Mutating an antibody Fv against a DUF4325 domain protein

The target is a DUF4325 domain-containing protein from Betaproteobacteria, or possibly one domain of it: MTTVMLAERAVGGRLLGSRPSAHAIRDLIEATLQAGDQVVLDFAGTDVTQSFIDELVGVLVLERGEDVLQSLVFRNCSPDTQTILHFVVSDRLDQLSQSRPVH

The starting binder is an antibody Fv: VH: EVQLQQSGAELVKPGASVKLSCTASGFTFTDSKMHWVKQRPEQGLEWIGRIDLGDGNIKYDPKFQGKATITADTSSNTAYLQLSSLTSEDTAVYYCARIDYYFYWGQGTTLTVSS VL: DIVLTQSQKFMSTSVGDRVSVTCKASQNIYFLLAWYQQKPGQSPKALIYSTNVRASGVPDRFTGSGSGTDFTLTISNVQSEDLAEYFCQQEFSRPYTFGGGTKLEIK

Binder residues carry HC for the heavy chain or LC for the light chain, and all other residues are the target's. Numbering runs sequentially along each chain, not by an antibody scheme. Every structure and binding effect here comes from computational prediction, not from a laboratory test.

The site is mostly helical. At the start, LC F31 lies against target F74, L85, H86 and V89, while LC E91 hydrogen-bonds to H86 and LC F92 rests on E66 and L93. Further along, HC K33 forms a salt bridge with target D91, and both HC R50 and LC R94 pair with D94. Each round mutates the working design, the best so far, and is compared with it.

Round 1. HC N57->D changes a CDR-H2 asparagine that hydrogen-bonds to target Q98. True or false: this would boost the modelled affinity? Prediction: true, affinity goes up. The aspartate bonds to the same glutamine. A carboxylate may be the better acceptor, though the contacts alone do not explain the gain. The mutation joins the working design.

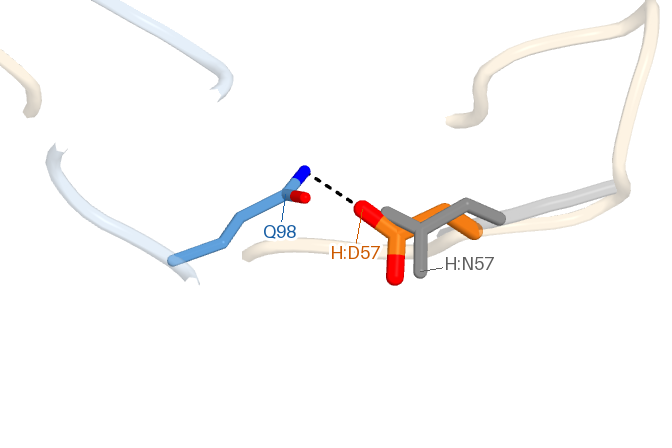
HC N57->D beside target Q98, with the old side chain in gray, the new one in orange and target residues in blue. The close-ups each come from a single predicted structure, whose polar contacts are dashed; the description keeps to bonds found in a majority of the models.

Round 2. HC R50->F replaces the CDR-H2 arginine that forms a salt bridge with target D94. We need a binder at least as good as the working design, so does this one clear that bar? Prediction: no, it falls far short. The model cannot place the binder with confidence. Phenylalanine offers neither charge nor hydrogen bonds, which probably makes it a poor neighbour for an aspartate. The arginine stays.

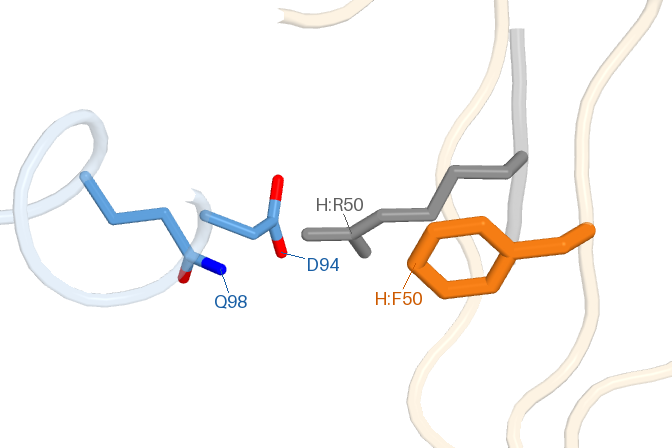
HC R50->F with target D94 and Q98.

Round 3. LC S50->I alters a CDR-L2 serine that hydrogen-bonds to target Q82 and sits against Q82 and H86. Does it do anything to binding? Prediction: yes, it weakens it greatly. No reliable binding arrangement emerges. Isoleucine removes the hydroxyl and adds branched bulk, plausibly too much for a spot so near the helix. The serine stays.

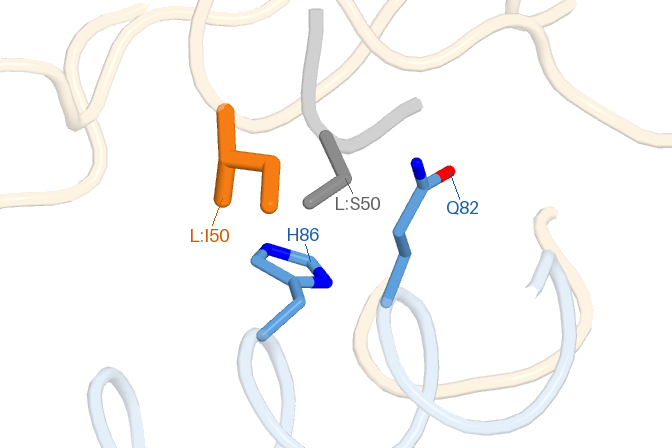
LC S50->I with target Q82 and H86.

Round 4. LC R94->H swaps the CDR-L3 arginine that forms a salt bridge with target D94 and hydrogen-bonds to its backbone. Gain, loss or wash? Prediction: a wash. Histidine hydrogen-bonds to D94 and rests against D94 and S97. Among other shifts, HC K33 reaches D94 and LC Y96 loses its bond to it. A compact polar ring can apparently stand in for this salt bridge, but the working design is unchanged.

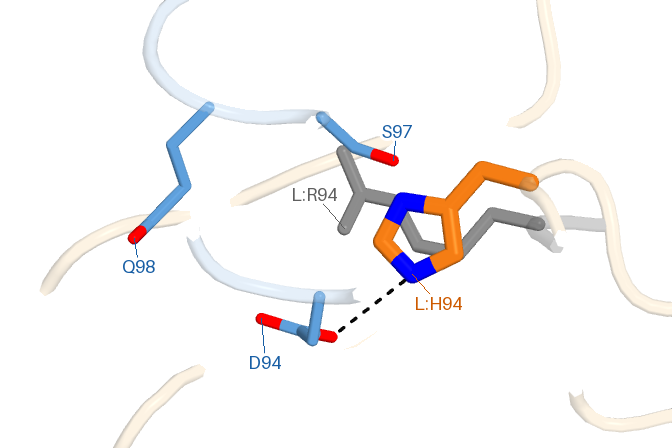
LC R94->H with target D94, S97 and Q98.

Round 5. LC Y30->F/R94->Y changes the CDR-L1 tyrosine lying on target L69 and Q70, along with the same arginine at D94. True or false: the pair would raise the computed affinity? Prediction: false, affinity drops sharply. The docking becomes uncertain. Losing a charged partner for D94 looks more disruptive than losing a hydroxyl, but this round cannot separate the two. The pair is dropped.

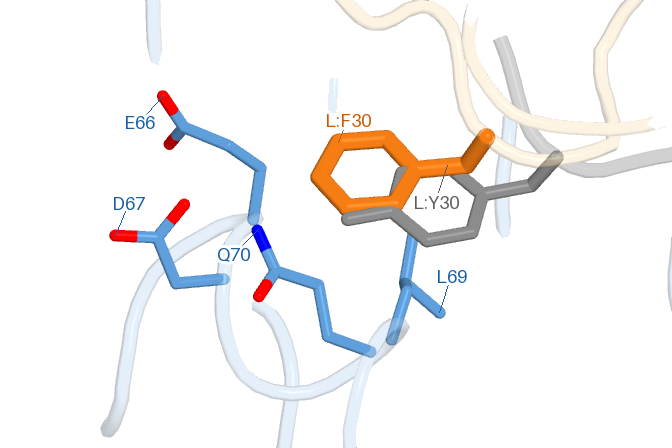
LC Y30->F with target E66, D67, L69 and Q70.

Round 6. LC Y30->F/L33->V again changes the tyrosine on target L69 and Q70, now with a CDR-L1 leucine that makes no lasting target contact. Does this variant at least match the working design? Prediction: yes, and surpasses it. Phenylalanine covers the same residues, and valine stays off the target. HC K33 gains contact with D94, while LC V53 leaves P79. The smaller valine might let the loop settle differently, but neither mutation can be credited alone. Both are carried forward.

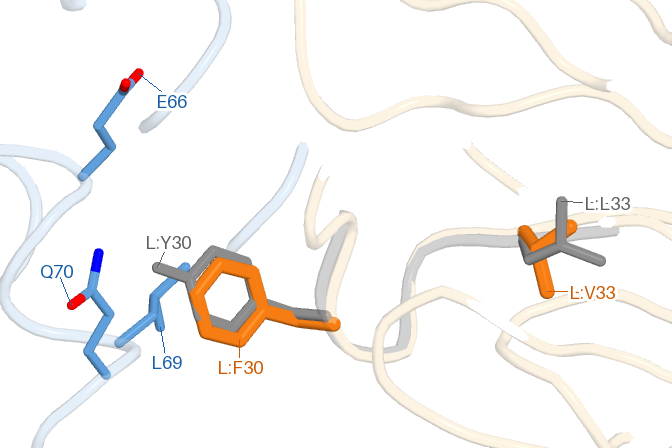
LC Y30->F/L33->V with target E66, L69 and Q70.

Round 7. LC R94->Y now comes by itself, replacing an arginine that pairs with target D94 and hydrogen-bonds to its backbone and to S97. Does binding change? Prediction: yes, it becomes much weaker. Again the model finds no convincing placement, so this mutation could account for round 5. Since histidine is tolerated, lost charge is unlikely to be the whole reason. The longer, rigid tyrosine may simply not fit. The arginine is kept.

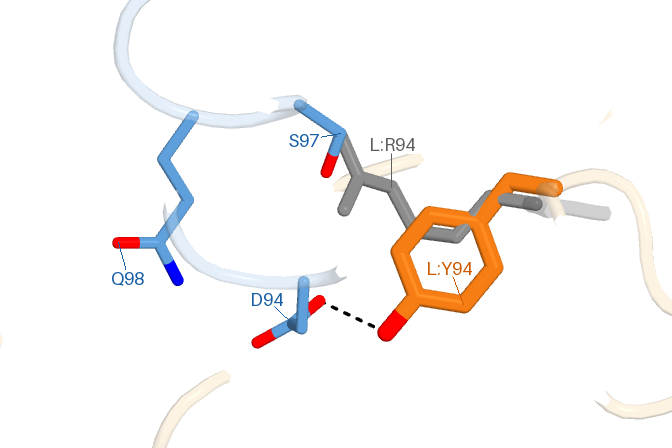
LC R94->Y with target D94, S97 and Q98.

Round 8. LC T51->I changes a CDR-L2 threonine with no regular target contact. Quick check: gain, loss or wash? Prediction: a gain. Isoleucine does not touch the target either, but LC Y49 now lies against F87, while HC D57 and HC K59 let go of Q98. The effect seems indirect, perhaps through firmer packing behind the loop. The mutation enters the working design.

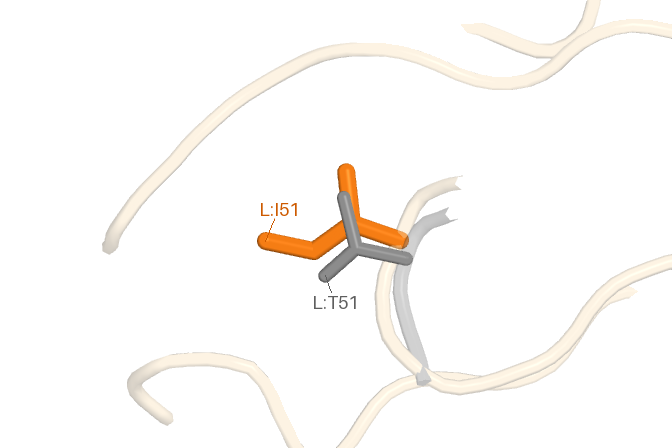
LC T51->I, with no target residue close enough to be drawn.

Round 9. LC F30->Y restores the hydroxyl to the ring resting on target L69 and Q70. True or false: this would lift the predicted affinity? Prediction: false, affinity stays about level. Tyrosine makes the same contacts, and HC K59 returns to Q98. The hydroxyl seems to matter little, which points to LC L33->V as the likelier source of the round 6 gain. Phenylalanine stays.

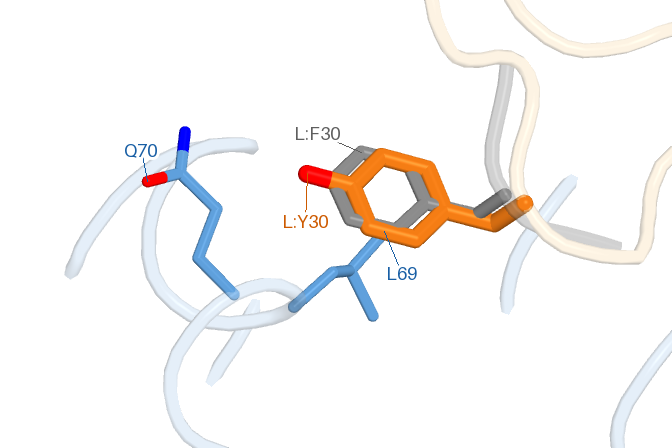
LC F30->Y with target L69 and Q70.

Round 10. HC D100->W/LC Y96->N changes a CDR-H3 aspartate that grazes target F87 and a CDR-L3 tyrosine that hydrogen-bonds to D94. Is the result at least as good as the working design? Prediction: no, it falls short. Tryptophan packs against F87, but asparagine loses hold of the target and the binder shifts. HC F103 and LC Y49 come off F87, and LC L32 off S90. The large ring may displace its neighbours, or the shorter asparagine may be the cost. Neither is kept.

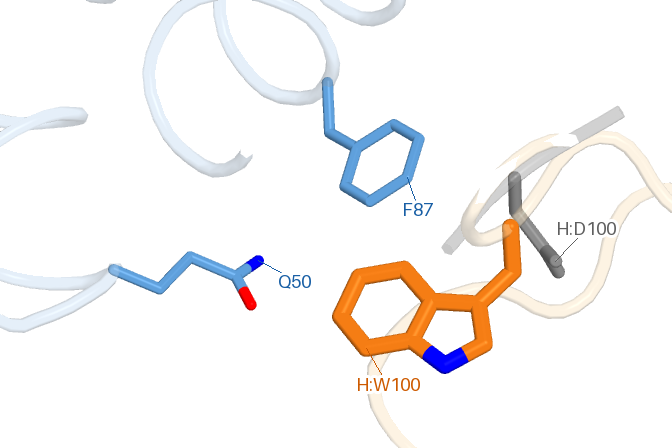
HC D100->W with target Q50 and F87.

Round 11. HC D100->T/LC F30->L changes that aspartate at the edge of target F87 and the ring on L69 and Q70. Does the pair affect binding? Prediction: yes, it weakens it. Threonine makes no lasting contact, and leucine reaches L69 but not Q70. HC F103 and LC Y49 again leave F87. A flat ring may cover the L69 and Q70 patch better than leucine, although the two effects are not separated. The working design stands.

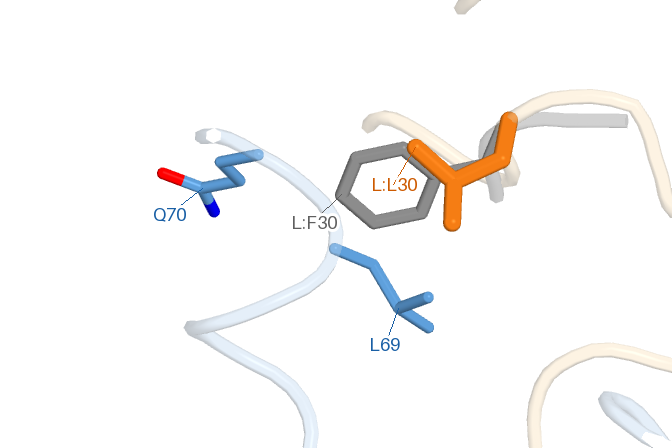
LC F30->L with target L69 and Q70.

Round 12. HC R50->K/Y101->A changes the arginine paired with target D94 and a CDR-H3 tyrosine that hydrogen-bonds to Q50 and lies across Q50, T83 and F87. Gain, loss or wash? Prediction: a large loss. Lysine preserves the salt bridge, whereas alanine only brushes F87, and LC Y49 loses H86 and F87. The missing ring is the likelier cause, though lysine may also be an imperfect substitute. Both are discarded.

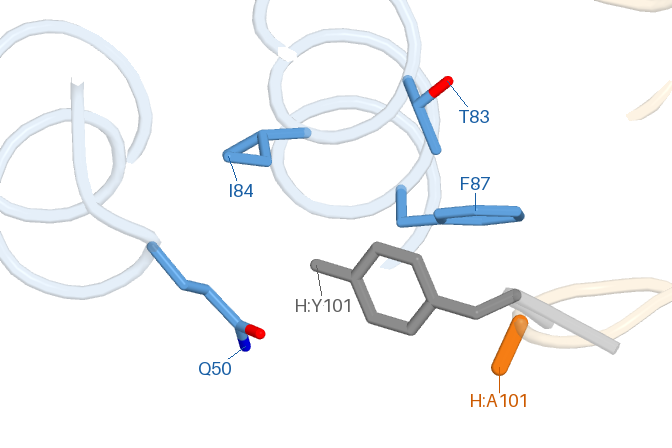
HC Y101->A with target Q50, T83, I84 and F87.

Round 13. HC D100->R reverses the charge of the residue skimming target F87. True or false: the modelled affinity would rise? Prediction: false, it stays about level. Arginine also just skims F87, so charge seems unimportant here. HC Y101 gains a backbone hydrogen bond with H86, while HC F103 and LC Y49 leave F87. Those departures may therefore not explain rounds 10 and 11 by themselves. The aspartate stays.

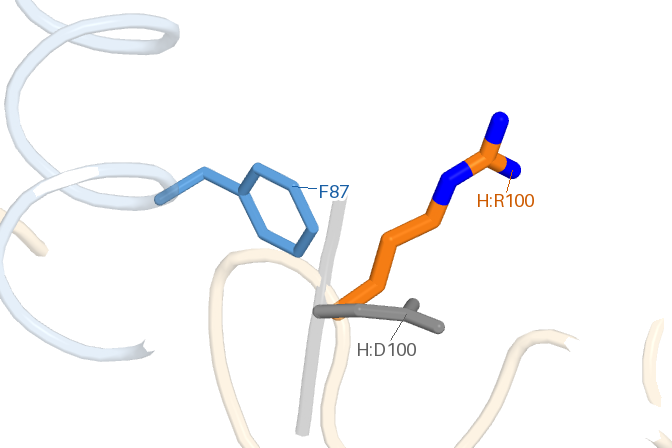
HC D100->R with target F87.

Round 14. HC F103->I/LC S50->T changes a CDR-H3 ring on target F87 and the serine that nestles against Q82 and H86, hydrogen-bonding to Q82. Does this variant hold its own against the working design? Prediction: no, it falls far below. Isoleucine has no steady contact, and threonine touches Q82 and H86 without the hydrogen bonding. As in round 3, a branched side chain may crowd the serine's spot, but the lost ring could contribute too. Neither is adopted.

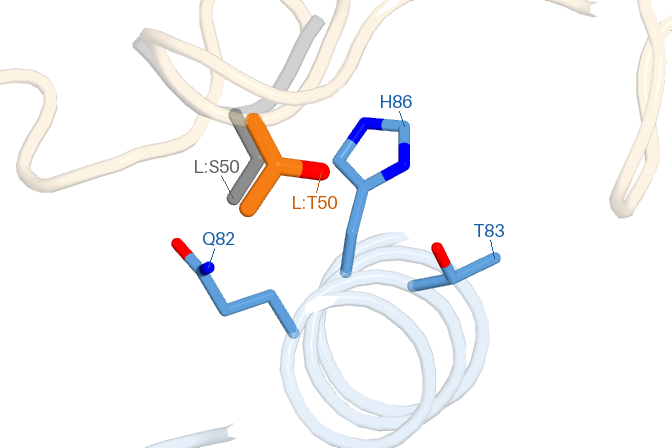
LC S50->T with target Q82, T83 and H86.

Round 15. LC Y49->P/S50->N changes that serine at target Q82 and H86, plus a framework tyrosine that hydrogen-bonds to T83 and covers T83, H86 and F87. Is there any effect on binding? Prediction: yes, it is greatly weakened. Proline only grazes H86. Asparagine bonds to H86 instead of Q82, and LC N52 loses its bond to Q82 too. Proline removes a broad contact and may distort the backbone, while asparagine may be too large. The pair is set aside.

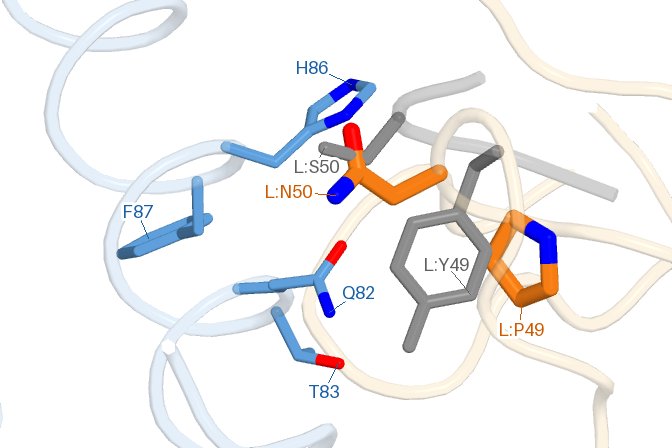
LC Y49->P/S50->N with target Q82, T83, H86 and F87.

Round 16. HC L53->P/LC F30->Y changes a CDR-H2 leucine with no steady target contact and the ring on target L69 and Q70. Gain, loss or wash? Prediction: a wash. Proline also stays clear of the target, and tyrosine keeps the ring's contacts. With round 9, this suggests both changes are tolerated. The working design is unchanged.

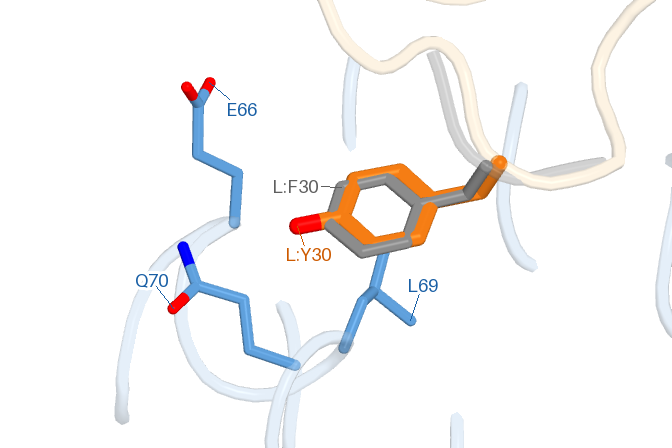
LC F30->Y with target E66, L69 and Q70.

The best design overall comes from round 8 and carries HC N57->D/LC Y30->F/LC L33->V/LC T51->I. It is predicted to bind far better than the start, with a confidently modelled interface.

Its sequence is: VH: EVQLQQSGAELVKPGASVKLSCTASGFTFTDSKMHWVKQRPEQGLEWIGRIDLGDGDIKYDPKFQGKATITADTSSNTAYLQLSSLTSEDTAVYYCARIDYYFYWGQGTTLTVSS VL: DIVLTQSQKFMSTSVGDRVSVTCKASQNIFFLVAWYQQKPGQSPKALIYSINVRASGVPDRFTGSGSGTDFTLTISNVQSEDLAEYFCQQEFSRPYTFGGGTKLEIK

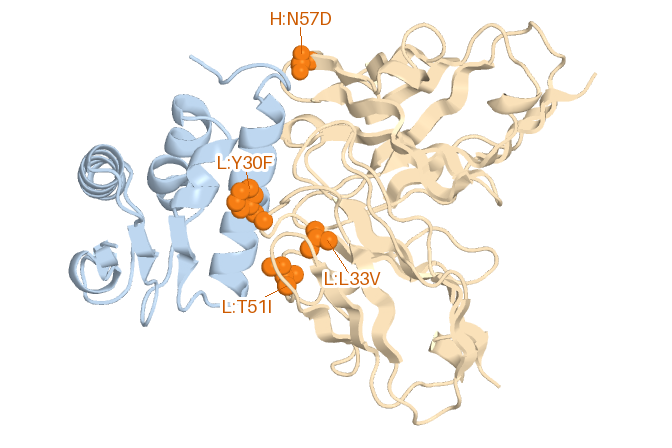
The whole final complex, with the target in pale blue, the binder in pale orange and side chains that differ from the start as orange spheres.

What does this target want? The predictions favor aromatic cover along its helix from T83 to V89, supplied by HC Y101, LC Y49, LC F31 and HC F103, with LC E91 bonding to H86. Evidence for individual rings is indirect, since those tested changed only in pairs. Beside target Q82 and H86, they favor a small hydrogen-bonding serine at LC 50, and every larger replacement comes with a heavy predicted loss.

At target D91 and D94, the favored design keeps positive partners in HC K33, HC R50 and LC R94. Histidine can serve at LC 94, but avoid tyrosine there and phenylalanine at HC 50. Over target L69 and Q70, LC 30 accepts phenylalanine or tyrosine, while leucine is doubtful.

Finally, the modelled gains come from modest changes that leave these central contacts in place: aspartate at HC 57, isoleucine at LC 51 and probably valine at LC 33. The last two sit off the target, so positions behind the contact loops deserve attention as well.